Binder design against a Streptomyces family 16 glycosylhydrolase

The target is a family 16 glycosylhydrolase from an unclassified Streptomyces, possibly one domain of it: MGAVWLQTHSWGTIKGSAEDGAEIDLMESAYKADKYAATIHYDGYGADHQQSAQVVAAPALHTTHYQTIGLNWTPSRMEFTCDGQIVRTVTDPKLISQVKEYPILSHEVLDWAEGDVTTAPLDYRSTMYVDWIRVWQ

The starting minibinder is: RRLIEPEDFRVEGVLGAEVERDGRKLTATYRNSPDAKPGRGYVLFIVPEELKPDARIEVRLRLSPTVRFPV

The predicted pose of the binder on its target:
Amino acid sequence: MGAVWLQTHSWGTIKGSAEDGAEIDLMESAYKADKYAATIHYDGYGADHQQSAQVVAAPALHTTHYQTIGLNWTPSRMEFTCDGQIVRTVTDPKLISQVKEYPILSHEVLDWAEGDVTTAPLDYRSTMYVDWIRVWQ
Amino acid sequence: RRLIEPEDFRVEGVLGAEVERDGRKLTATYRNSPDAKPGRGYVLFIVPEELKPDARIEVRLRLSPTVRFPV
Repeated sequence: MGAVWLQTHSWGTIKGSAEDGAEIDLMESAYKADKYAATIHYDGYGADHQQSAQVVAAPALHTTHYQTIGLNWTPSRMEFTCDGQIVRTVTDPKLISQVKEYPILSHEVLDWAEGDVTTAPLDYRSTMYVDWIRVWQ
Repeated sequence: RRLIEPEDFRVEGVLGAEVERDGRKLTATYRNSPDAKPGRGYVLFIVPEELKPDARIEVRLRLSPTVRFPV
């Protein structure tokens, strides 16, 4: 699973709100060839965990073509983009982080996504290719 | 029985992250997880810049073809 996401050191205590800290997943590419998830996680990863997720159609994601995964992030709006097109818009203030977030790229093998990895061919490779990362503030 | 180790997965073609405001080029931090649980591995690239609204981020990427292992 390849992912592009923002993380915070500032998980807050305001229940039902991402305003004081969130994991913002611009893209999680699970084992699906033609789609990914754009997700906001808040209130930690325990019993109080909340999420808001949207599935995005992405027919080129696991091909030879590069795609641009993006986020426009303002105090009142988040726009998730794929190849310059808005694929998710968030205007609910309870879902918009107001704190410092840092970008992460990850590539993780997950049993729920990839299945039983112990059956993989010995020459198996799964690669996330990144051409560039650009940040504007 | 074989475990997939974290080094079996990689992010390639990273040229670094850019901060548009000052044109400064950043080097992402590469981390393997040698402590990955059986049947799990990961690679992290952490951009050493914190963002606040207003911000914009873009990542140009591609993934190898999807593989689902038999259950």

All structures and binding effects here are model predictions, and experiments might show otherwise.

Q: Binder E12 lies against target T127 and Y129, its backbone paired with M128 and V130. Is E12R predicted to hurt or help binding?

A: Neither, so the starting design stays. Arginine keeps the same contacts, suggesting that charge matters little to this backbone pairing.

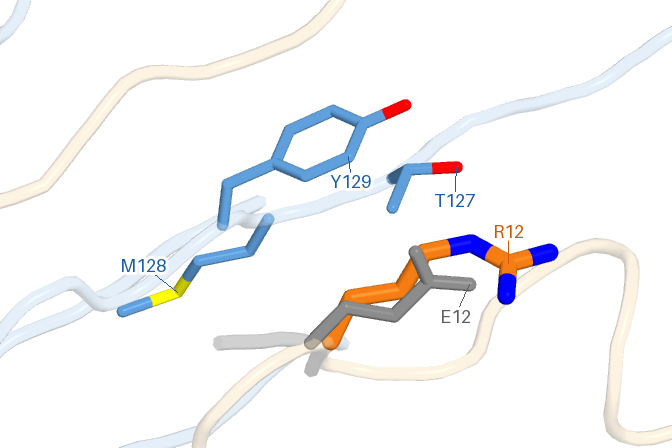
E12R beside target T127, M128 and Y129, with the old side chain gray, the new one orange and target residues blue. Dashes in these pictures mark polar contacts in a single prediction; the discussion ignores those that don't recur across predictions.

Q: Binder A17, in a loop, only grazes target I133. Should I expect A17W to boost binding?

A: No, expect no change. Tryptophan rests on I133, but the added contact apparently earns too little to keep.

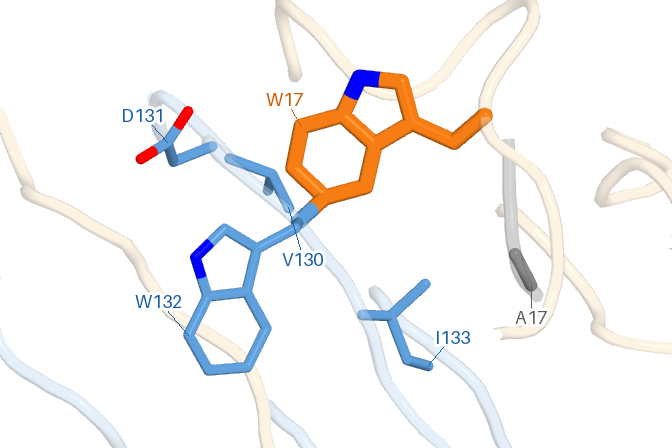
A17W near target W132 and I133, with the old binder overlaid on the new pose.

Q: Binder E20, L44, R56 and S64 meet target V135, S106, W136 and T127, respectively. With E20K/L44N/R56K/S64I, would predicted binding get stronger?

A: No, it would stay about the same. N44 hydrogen-bonds to target S106 and K56 reaches N72, while K20 loses its backbone pairing and I64 a side-chain bond. Gains and losses may cancel.

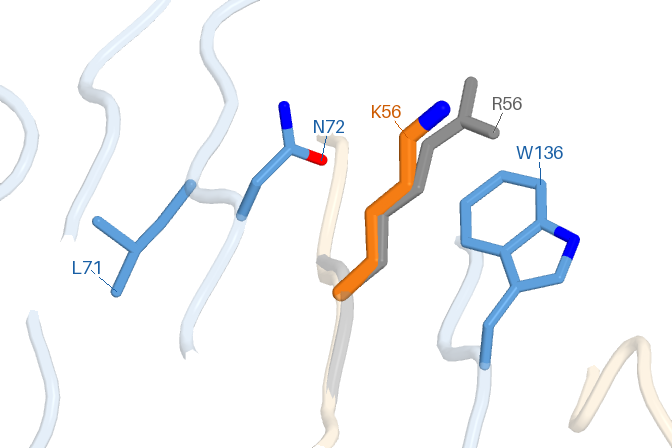
R56K with target L71, N72 and W136.

Q: Binder E58 sits on a strand against target T68, W132 and W136. Can E58Q be regarded as beneficial in the model?

A: No, it is inconsequential. Similarly sized glutamine keeps every contact, so the charge seems dispensable.

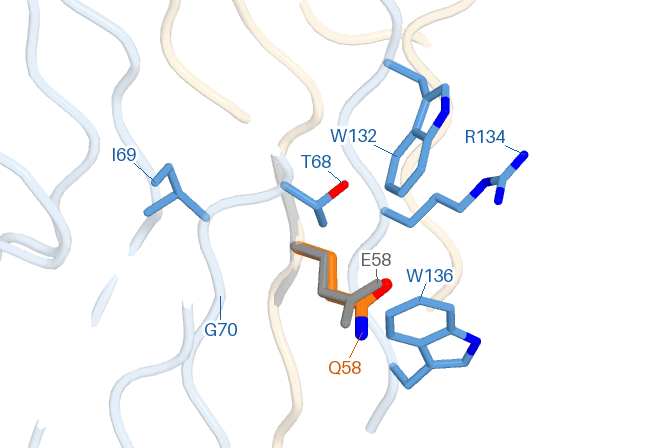
E58Q among target T68, W132 and W136.

Q: Binder loop residue E50 touches target K100. Does E50Y hurt or help predicted binding?

A: Neither. Tyrosine hydrogen-bonds to target H9 and reaches E101 and Y102, but the pose shifts and binder I4 and F9 lose contacts, perhaps offsetting the gain.

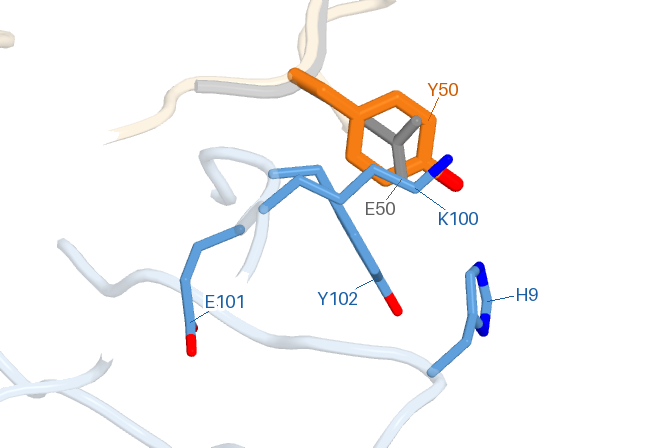
E50Y with target H9, K100, E101 and Y102.

Q: Binder E49, in the same loop, barely reaches target E101, Y102 and P103. Should I expect a boost from E49V?

A: Yes, a large boost is likely, and this candidate becomes the best design so far. Valine settles on target P103. A small nonpolar group probably suits the proline ring better than a carboxylate, which may also have been repelled by target E101. The wider interface rearranges too, with binder F9 moving onto target I133 and binder Y30 meeting target V109.

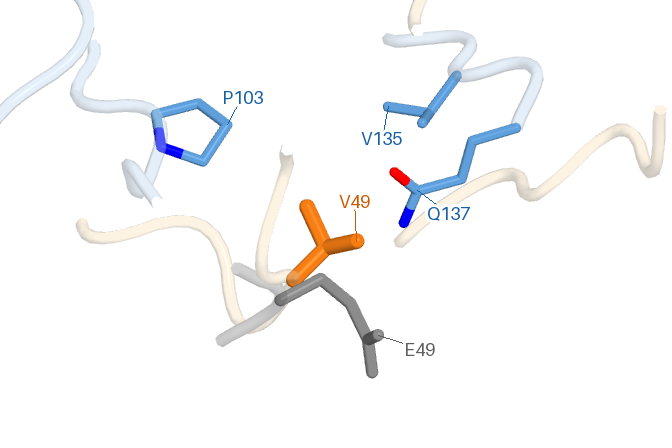
E49V near target P103, V135 and Q137.

Q: Binder L63 nestles among target G2, L61, H62 and M128. If the E49V design carried L63R, would its computed binding strengthen?

A: No, it would stay about level. Arginine forms a salt bridge with target E114 and hydrogen bonds to S29, A30 and S126, but leaves L61. The cost of burying a charge may cancel those bonds.

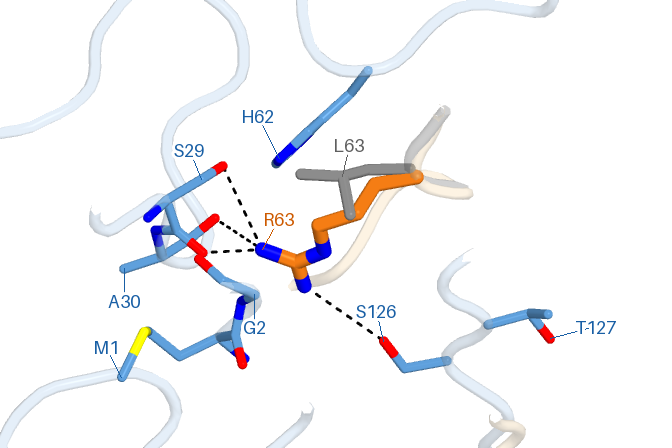
L63R among target S29, A30, H62 and S126.

Q: Binder strand residue Y42 lies against target E108. Is Y42Q beneficial for predicted engagement?

A: No, it makes little difference. Glutamine also lies against E108, so the ring appears unnecessary.

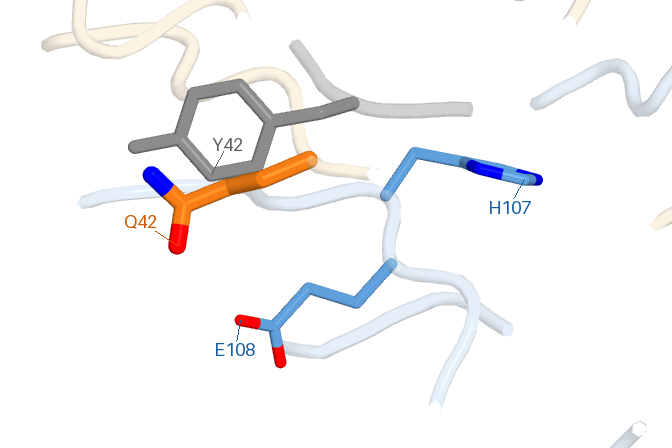
Y42Q beside target H107 and E108.

Q: Binder R31 sits by the like-charged target R125, K52 by K100, and L63 by M128, while F69 covers the E114 to Y124 stretch and pairs with E114's backbone. Does R31S/K52V/L63F/F69Y hurt or help in the model?

A: It hurts badly and is dropped. S31 loses contact, V52 stays on target K100, and F63 adds M27. Y69 trades the E114 pairing for hydrogen bonds to D116 and V117. Crowding at 63 or a displaced tail could be responsible, but no change is isolated.

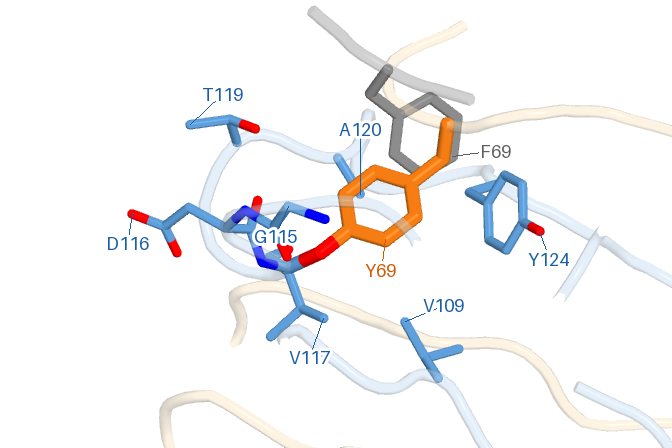
F69Y near target D116, V117, A120 and Y124.

Q: Binder R24, L26, A28 and L63 rest on target W132, V130, H107 and M128, respectively. Should I expect R24Y/L26F/A28G/L63R to boost binding?

A: No, expect a decline. F26 adds target L105, but Y24 hardly touches anything, G28 loses H107, and R63 holds only A30's backbone. L63R alone was tolerated, which points to the other changes or the combination.

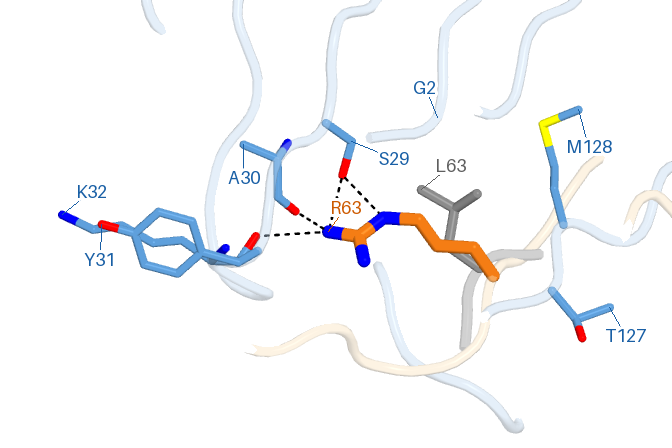
L63R near target S29, A30 and M128.

Q: Binder R1 touches target W136 and Q137, E58 touches T68, W132 and W136, and T66 and R68 hydrogen-bond to Y31. Would R1V/E58D/T66L/R68P strengthen predicted binding?

A: No, it would weaken instead. V1 moves toward target R134 and D58 keeps its partners, but L66 cannot make threonine's hydrogen bond and P68 loses contact. A loosened tail is one plausible cause.

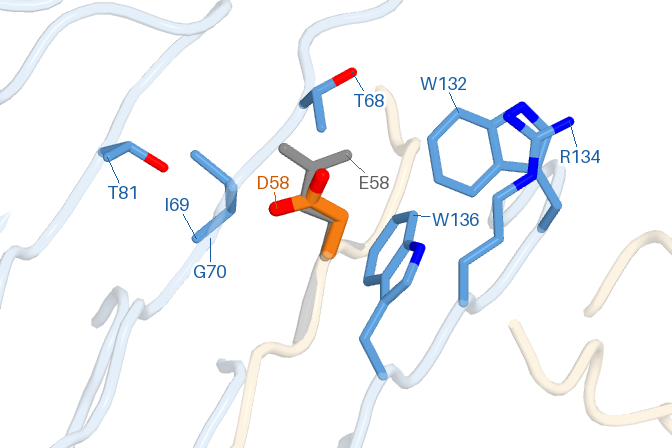
E58D among target T68, W132, R134 and W136.

Q: Binder R31 neighbors target R125, G41 pairs with V109, E50 hydrogen-bonds to H9, and F69 covers V117 and Y124. Can R31K/G41M/E50K/F69I be regarded as beneficial in the model?

A: No, it is inconsequential. K31 stays by target R125, M41 adds packing on E108 and V109, and K50 loses H9. I69 keeps most partners and the E114 pairing, so a nonaromatic hydrophobe may suffice there.

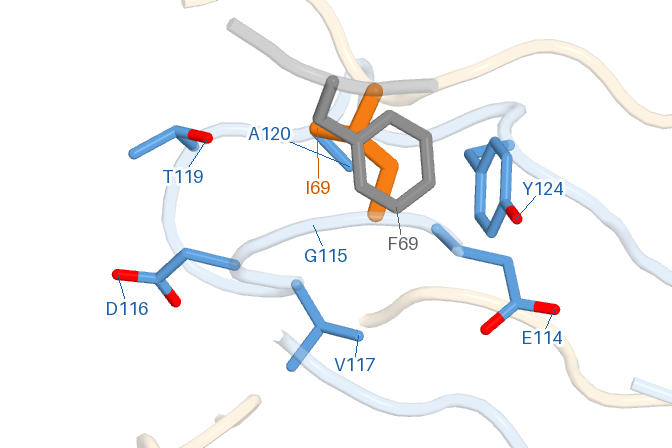
F69I near target E114, V117, A120 and Y124.

Q: Binder A28 touches target H107, F45 covers L105 and M128, R60 forms a salt bridge with D131, and R62 lies along T64 to Y66. Does A28K/F45L/R60W/R62H hurt or help predicted binding?

A: It hurts. K28 and H62 in the binder gain hydrogen bonds, but L45 no longer reaches target M128 and W60 gives up the salt bridge. Putting lysine beside nonpolar target L105 while shrinking F45 may spoil the packing, though the blame cannot be assigned.

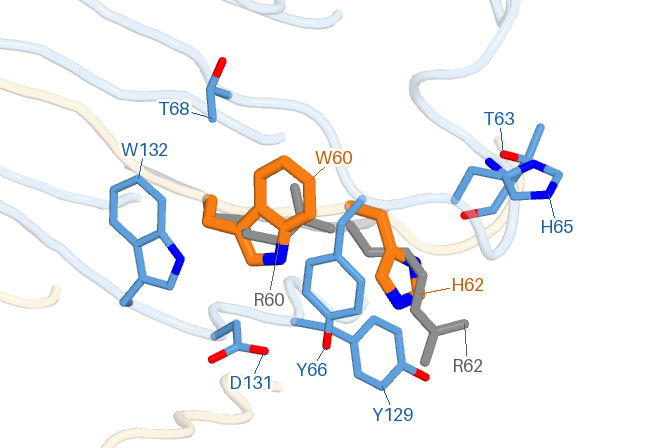
R60W/R62H with target T63, Y66, Y129, D131 and W132.

Q: Binder R2 pairs with target Q137, Y30 covers V109, V117 and Y124, K52 touches K100, and R56 lies on N72 and W136. Should I expect a boost from R2K/Y30A/K52P/R56L?

A: No, expect no change. K2 and L56 keep their partners, while A30 shifts to target H107 and E108, and P52 to Q137. The backbone pairings at 2, 30 and 56 survive, which may explain the tolerance.

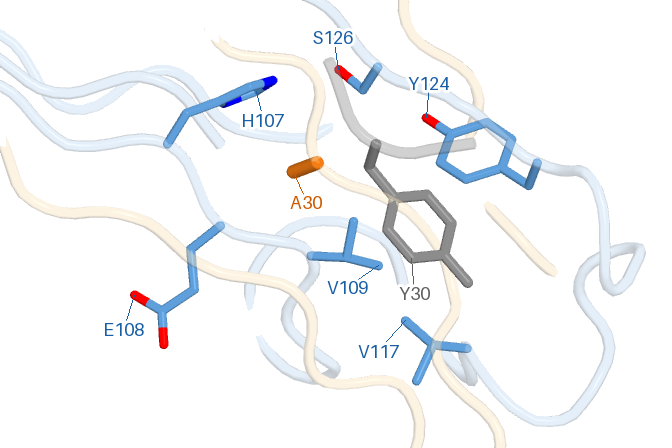
Y30A near target H107, E108, V109 and S126.

Q: Binder R60 lies on target Y66 and W132 and forms a salt bridge with D131. With R60L, would predicted binding get stronger?

A: No, it would stay about the same. Leucine preserves the packing and backbone bonds and adds target Q67, so the salt bridge appears optional.

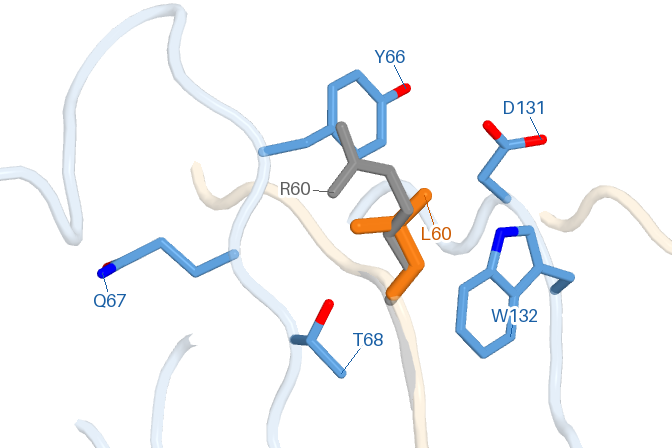
R60L among target Y66, Q67, D131 and W132.

Q: Binder I4, in the first strand, pairs its backbone with target V135. Is I4A beneficial for computed engagement?

A: No, it is detrimental. A4 has no lasting contact, and binder R1 slips off target W136. Isoleucine favors strands more than alanine does, so it probably holds this segment in place.

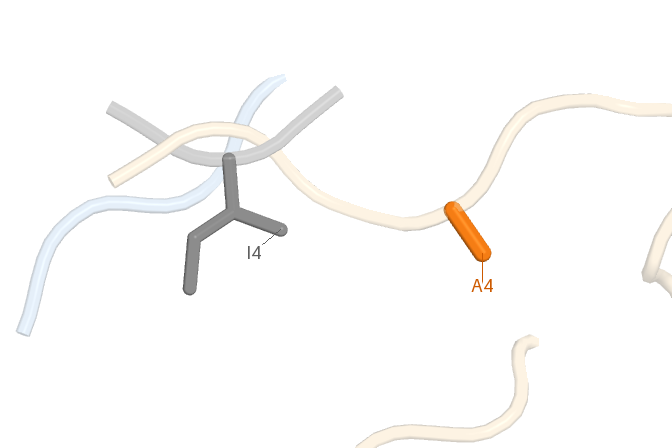
I4A with the old binder overlaid on the new pose and no target residue close enough to draw.

Q: Binder T27 touches target Y129, Y30 covers V109, V117 and Y124, R56 lies on N72 and W136, and I57 meets P103, I133 and V135. Does T27I/Y30F/R56L/I57L hurt or help predicted binding?

A: It helps, giving a new best design so far. I27 and L56 keep their partners, F30 lies on target H107 to V109, and L57 leaves V135 but reaches L6 and L26. Binder N32 also gains target V117 and T118. Better nonpolar packing is a likely reason, although no single change can take the credit.

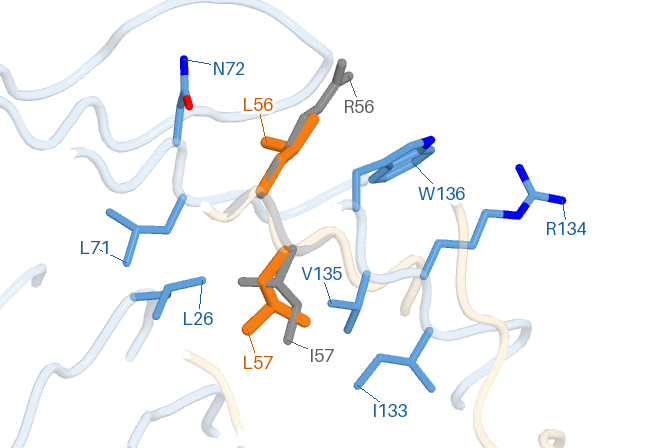
I57L/R56L with target L26, N72, I133 and W136.

Q: Binder R2 pairs with target Q137, P6 touches I133, L44 touches I104, and N32 hydrogen-bonds to the backbones of A120, D123 and Y124. Should I expect R2Q/P6L/N32Y/L44S to boost this design's binding?

A: No, expect a decline. Q2 keeps its pairing and L6 adds target V135, but S44 barely reaches I104 and Y32 loses the bonds to A120 and D123. Either loss could contribute.

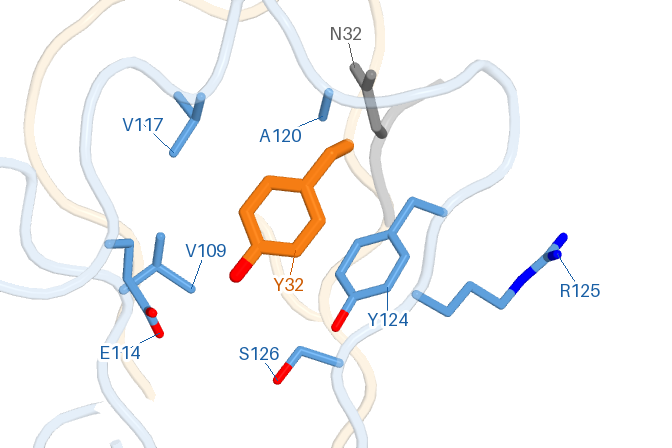
N32Y among target V109, V117, A120 and Y124.

The best design overall carries T27I/Y30F/E49V/R56L/I57L and is predicted to bind far better than the start: RRLIEPEDFRVEGVLGAEVERDGRKLIATFRNSPDAKPGRGYVLFIVPVELKPDALLEVRLRLSPTVRFPV

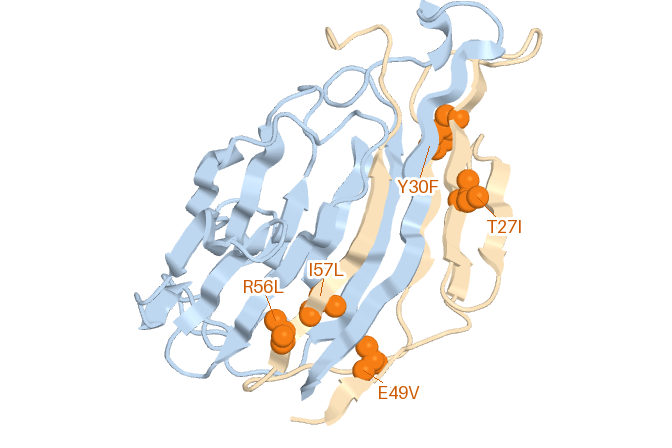
The final complex, with the target pale blue, the binder pale orange and side chains that differ from the start as orange spheres.

The predictions favor a binder that pairs backbone to backbone with the target, through binder positions 2 to 4, 26 to 32, 41 to 47 and 55 to 64. The clearest side-chain preference is for valine over glutamate at 49, against target P103. Nonpolar residues at 27, 30, 56 and 57 are favored as a group, and isoleucine is preferred to alanine at 4. Charge seems optional at 58 and 60, as does the ring at 42.

On less certain evidence from combined changes, the predictions favor keeping binder A28 and F45 near target H107 and L105, a compact hydrogen-bonding residue at 32, and the tail's T66 and R68. They argue against trimming I4 or disrupting backbone pairing, and extra bulk or polar bonds alone, as at 17, 50 and 63, bring no expected gain.